# A nanobody against Acinetobacter carbonic anhydrase

The target was carbonic anhydrase from Acinetobacter.

Target sequence: MFIKYGLTIISLCATTILWAGSDWDYQNPKDWASANQQYQACAGINQSPIDIRDTVTANLPPLEFNYHTTAKSVQNIGHTMQIEFNQGASLVLDGQTFLLEQFHVHSPSENNINGQSYPMELHLVHASDKGELAVVALMFQHGLENEKLKHIWNSLPKNVGESNQLYSKNKADSYLPNNLEYYRFNGSLTTPPCSEGVRWVVFKEIQQASNEQIESFMELMGHPNNRPIQPIGARLILE

Starting nanobody, numbered sequentially along the chain: QVQLQESGGGLVQAGGSLRLSCAASGNFSVSGPMGWYRQAPGKEREFVAAIYSVRVTTYADSVKGRFTISRDNAKNTVYLQMNSLKPEDTAVYYCASLFAGYWGQGTQVTVSS

All structures, and the effect of every substitution, were computed rather than measured.

## The CDR1 and CDR3 contacts

Round 1 tried S29V in CDR1, and computed binding went down sharply. S29 had made a hydrogen bond through its backbone to target Q75, whereas the variant could not be placed reliably on the target. Valine has the same backbone groups, so its branched side chain may have crowded the site, or the serine hydroxyl may have been missed.

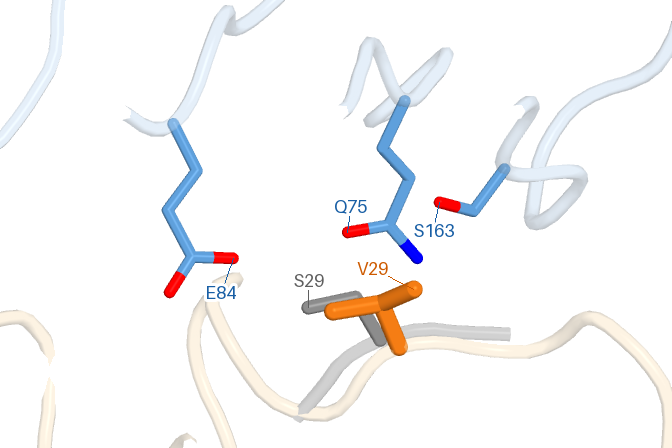
S29V laid onto the earlier pose near target Q75, E84 and S163, with the old side chain gray, the new one orange and target residues blue. The close-ups each come from a single predicted structure, whose polar contacts are dashed; the text follows the consensus of the predictions, so the two can differ.

In round 2, L98I in CDR3 brought a large predicted loss. The main chain of L98 had been hydrogen-bonded to that of target S22, and with isoleucine no convincing pose emerged. The two side chains are equal in size, so branching closer to the backbone may have disturbed the loop.

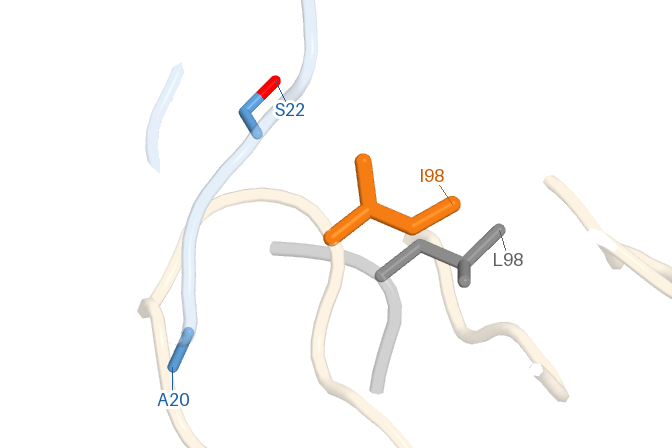
L98I beside target A20 and S22.

Next door, F99L in round 3 was predicted to impair binding severely. The ring of F99 had rested against target Q75 and I77, and the variant had no dependable placement. Leucine is also hydrophobic, which suggested that a greasy side chain alone could not replace the broad, flat ring.

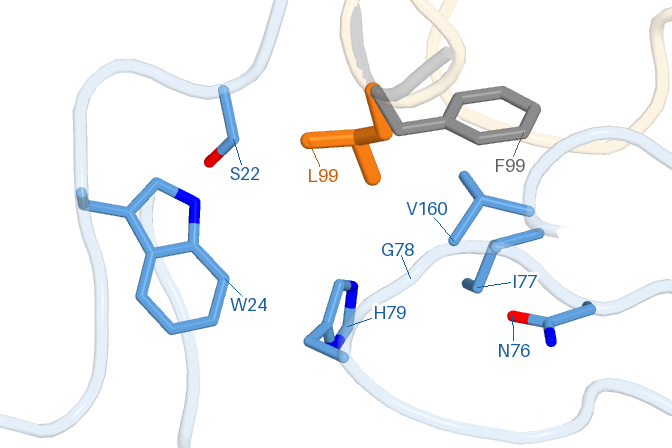
F99L laid onto the earlier pose, near target W24, I77, G78 and H79.

## CDR2 and the neighbouring loops

Round 4 combined F28W/Y52Q, and predicted affinity fell steeply. F28 in CDR1 had lain against target G161, and Y52 in CDR2 against target P193. Glycine's exposed backbone and proline's ring both make good resting places for aromatic side chains. One ring was enlarged and the other removed, and with the resulting pose uncertain, the effects could not be separated.

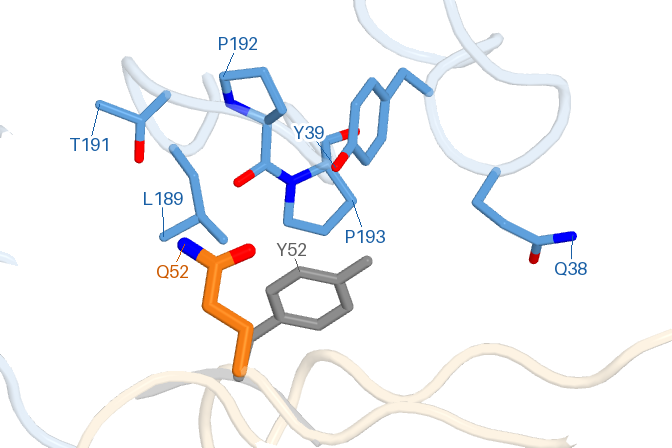
Y52Q laid onto the earlier pose, among target Y39, L189, P192 and P193.

With V56I in round 5, computed binding went down. This CDR2 residue kept its contact with target S195 and now reached L133 too. Binder S31 gained packing and a hydrogen bond with target E84, and binder P33 settled against target I77, while F99 lost touch with target Q75. The added contacts did not translate into a better prediction, for no obvious reason.

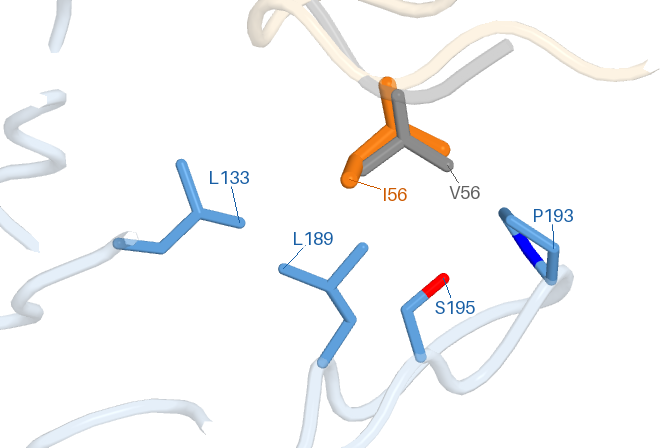
V56I beside target L133, L189, P193 and S195.

Round 6 returned to CDR1 with S29N, which was expected to hurt badly. There was no trustworthy pose in which to look for the backbone bond to target Q75. A polar replacement had now fared as poorly as a hydrophobic one, so serine's small size seemed the likelier requirement.

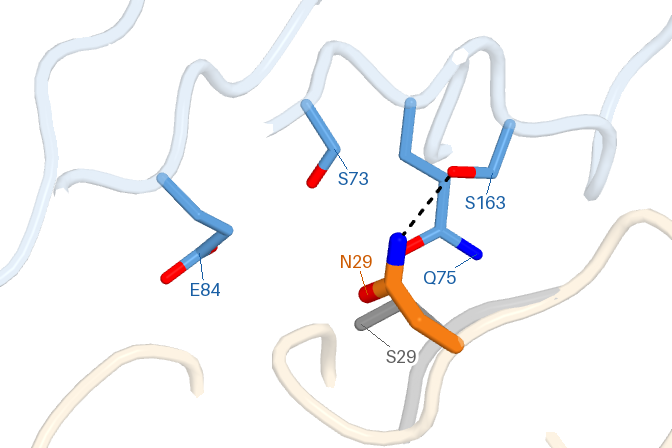
S29N near target S73, Q75, E84 and S163.

P33I/F99Y, in round 7, gave a large predicted loss. P33 in CDR1 had only grazed target I77, while F99 had leaned on both Q75 and I77 of the target. The variant's position was unresolved. Losing proline's backbone constraint or adding a hydroxyl to the ring could each have been responsible.

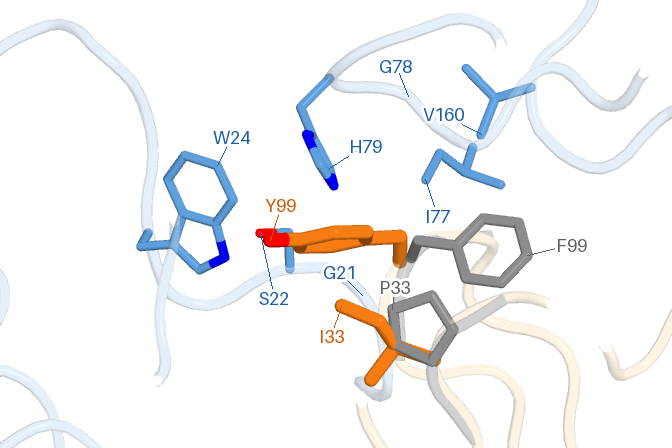
P33I/F99Y laid onto the earlier pose, near target W24, I77, G78 and H79.

Round 8 made F99E/A100V in CDR3 and left predicted affinity essentially unchanged. The nanobody, however, sat in a different pose. F99 had contacted target Q75 and I77, and A100 target V160; now E99 lay against target N186, and V100 just brushed target N186, A234 and R235. This said little about whether glutamate suited the original site, and the starting sequence remained the working design.

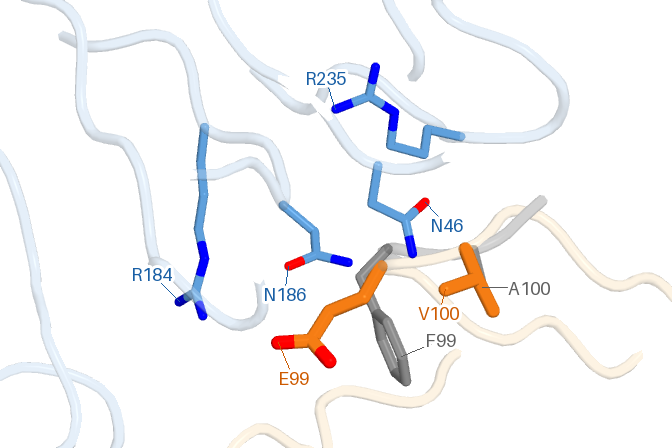
F99E/A100V with the old binder laid onto the new pose, near target N46, R184, N186 and R235.

In round 9, T58D in CDR2 sent computed binding far down. T58 had sat against target Q38, as had the binder's framework residue F47, and the variant found no reliable pose. Aspartate lacks threonine's methyl group and carries a charge that is costly to shield from water, either of which might have spoiled this patch.

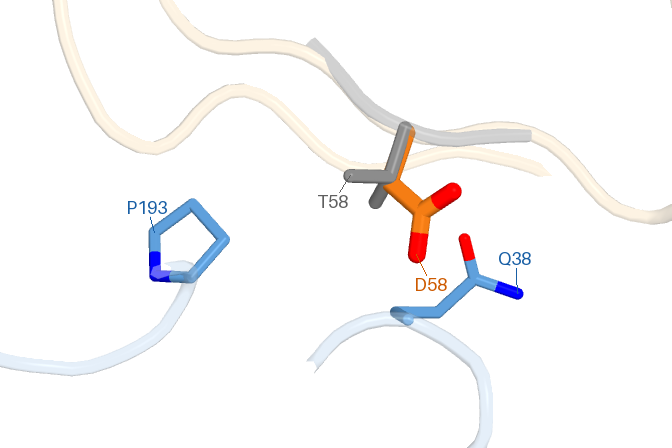
T58D laid onto the earlier pose, beside target Q38 and P193.

## Around target H79 and S22

Round 10 introduced P33D in CDR1, and predicted affinity rose. Where proline had skimmed target I77, aspartate formed a hydrogen bond with target H79. A carboxylate is a good acceptor for a histidine NH, which plausibly accounted for the gain. The pose shifted as well, costing binder N27 its backbone bond to target S163, S31 its backbone bond to target Q82, and V54 its contact with target V125. P33D was carried forward in the working design.

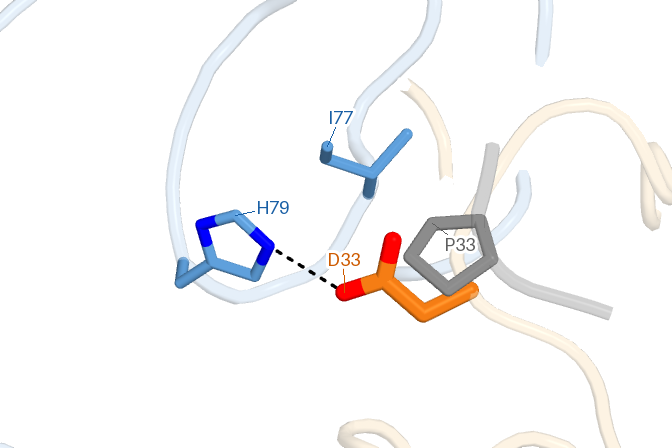
P33D beside target I77 and H79.

On that background, S29N/L98Y in round 11 was predicted to impair binding greatly. In the working design, S29 had a side-chain hydrogen bond to target Q75 and a main-chain pairing with target G161. Asparagine lost both, though it kept the packing and backbone bond to Q75. Y98, like leucine, made only glancing contact around target G21 and S22. The pose moved, adding packing of R55 on target E101 and A100 on target V160. The loss echoed round 6, although the tyrosine may have contributed.

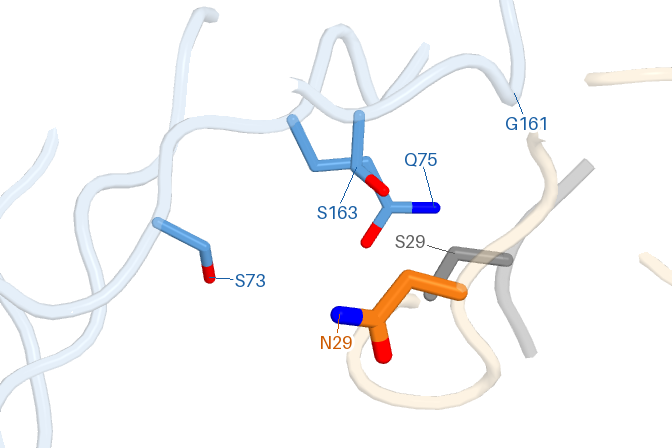
S29N among target S73, Q75, G161 and S163.

Round 12 enlarged two rings with Y52W/F99W, and computed binding dropped a long way. W52 retained tyrosine's contacts with target Y39 and P193. W99 still lay against target S22, W24, G78 and H79, and added contact with I77 and a hydrogen bond to the G78 backbone. Binder Y59 and L98 gained backbone bonds to target Q38 and S22, respectively. These contacts did not explain the loss, though the bulkier rings may have forced the shift in pose that accompanied it.

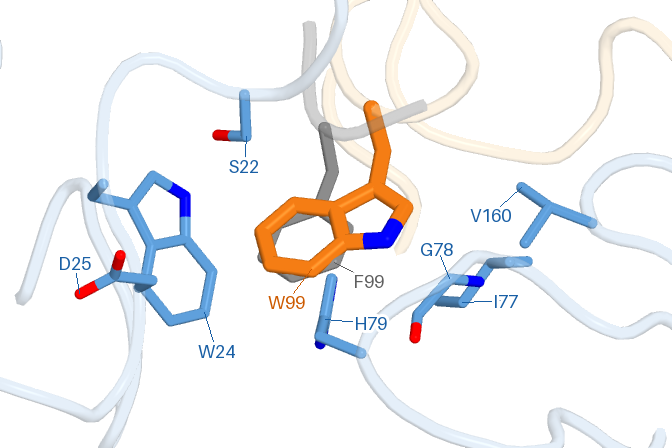
F99W among target S22, W24, I77, G78 and H79.

V30I/L98N, in round 13, produced a predicted gain. Neither valine nor isoleucine at CDR1 position 30 held a lasting contact with the target, and N98 only brushed target S22, where leucine had brushed G21 through D23. The new contacts lay elsewhere: as the pose adjusted, N27 regained its backbone bond to target S163, V54 met target L133, and T58 met target Q38. The effect was probably indirect, perhaps through loop shape, and could not be assigned to either substitution. Both joined P33D in the working design.

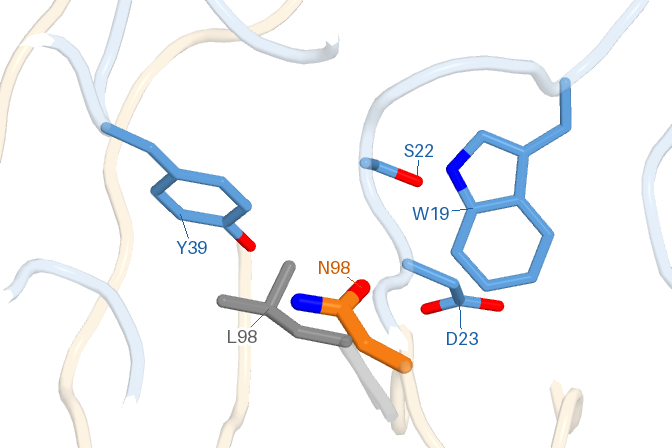
L98N near target W19, S22, D23 and Y39.

## The salt bridge and the aromatic contacts

Round 14 tried R55K in CDR2, and predicted affinity fell. Lysine preserved arginine's salt bridge to target E101 and its contact with target A127, and also packed against E101. Nearby, binder S53 gained a hydrogen bond to target Q82, while V54 came away from target L133. Charge alone was apparently insufficient; arginine's longer reach and flat guanidinium may have positioned the loop better.

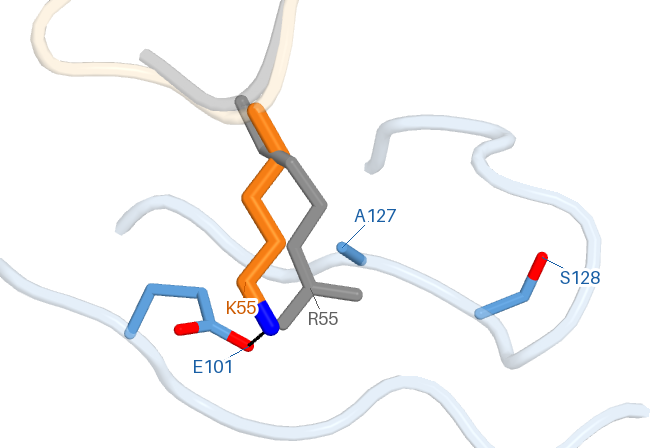
R55K beside target E101, A127 and S128.

In round 15, F28T/N98H was expected to hurt binding severely. F28 had covered target G161, whereas N98 had hardly reached target S22, and the variant could not be placed with any certainty. Removing the phenyl ring was the more visible sacrifice, but histidine could also have mattered, since round 2 had shown position 98 to be sensitive.

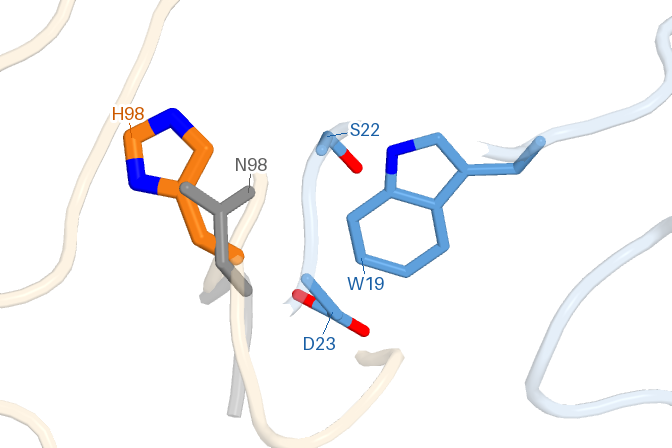
N98H laid onto the earlier pose, near target W19, S22 and D23.

Y59F/F99L followed in round 16, with a large predicted loss. CDR2 position 59 made only marginal contact with target Q38, with or without its hydroxyl. At position 99, leucine gave up the ring's contacts with target W24, G78 and H79 and lay against S22 instead. Together with round 3, where F99L stood alone, this pointed to the leucine as the likelier cause.

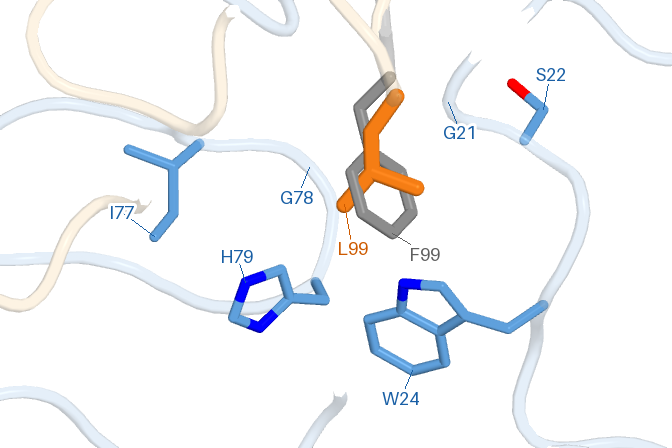
F99L among target S22, W24, G78 and H79.

Round 17 made Y52D/N98G, and computed binding went down steeply. Y52 had nestled against target Y39, P192 and P193, while N98 had only a faint contact with target S22. No credible pose emerged. A short, charged aspartate seemed a poor match for that ring-lined surface, but glycine could also have loosened CDR3.

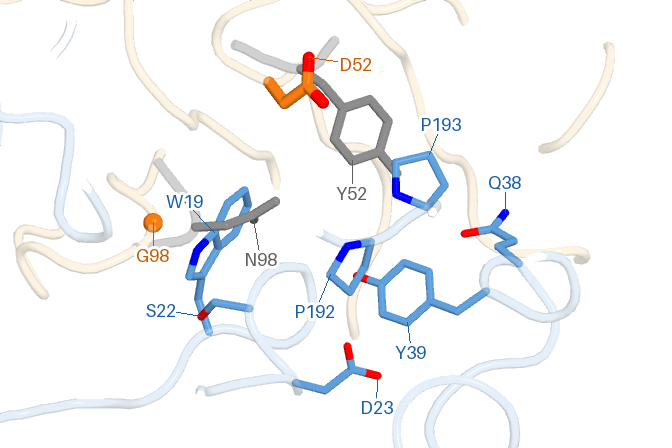
Y52D/N98G near target S22, Y39, P192 and P193.

## The interface as a whole

The best design was the working design from round 13, carrying V30I/P33D/L98N. Its predicted binding was far better than that of the starting nanobody, and its interface was modelled with confidence.

Final sequence: QVQLQESGGGLVQAGGSLRLSCAASGNFSISGDMGWYRQAPGKEREFVAAIYSVRVTTYADSVKGRFTISRDNAKNTVYLQMNSLKPEDTAVYYCASNFAGYWGQGTQVTVSS

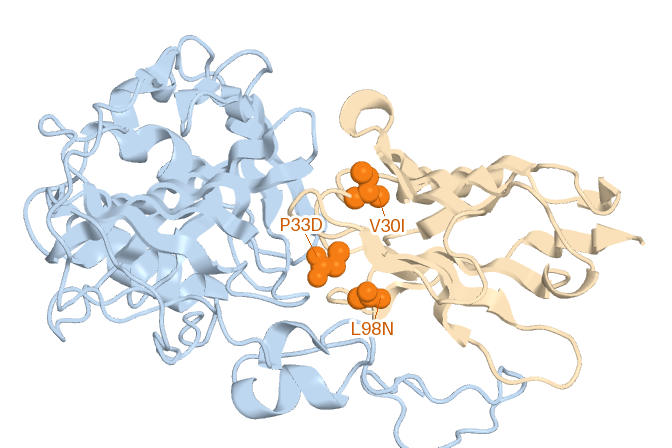
The final complex, with the target pale blue, the binder pale orange and the side chains of V30I/P33D/L98N as orange spheres.

The predictions favored a binder that kept its aromatic side chains: F99 against target W24, G78 and H79, Y52 against target Y39, P192 and P193, and F28 over target G161. The evidence was firmest for F99, since the other two were changed only in pairs. In CDR1 they favored a small serine at 29, lying against target Q75 and pairing its backbone with G161. In CDR2 they preferred arginine to lysine at 55, opposite target E101, valine to isoleucine at 56, and threonine to aspartate at 58, beside target Q38.

Untested positions completed the modelled interface. N27 and S31 made hydrogen bonds to target S163 and E84, respectively, while V54 packed against target L133 and L189, A100 against target V160, and the framework's F47 and W103 against target Q38 and W19.

The predicted gains came from positions with little or no direct contact beforehand. Aspartate was favored at 33, although its bond to target H79 was not among the final design's main contacts, and isoleucine at 30 was favored together with asparagine at 98. The predictions argued against larger residues at 29, isoleucine at 98, leucine at 99 and tryptophans at both 52 and 99, and against assuming that extra contacts make a better fit.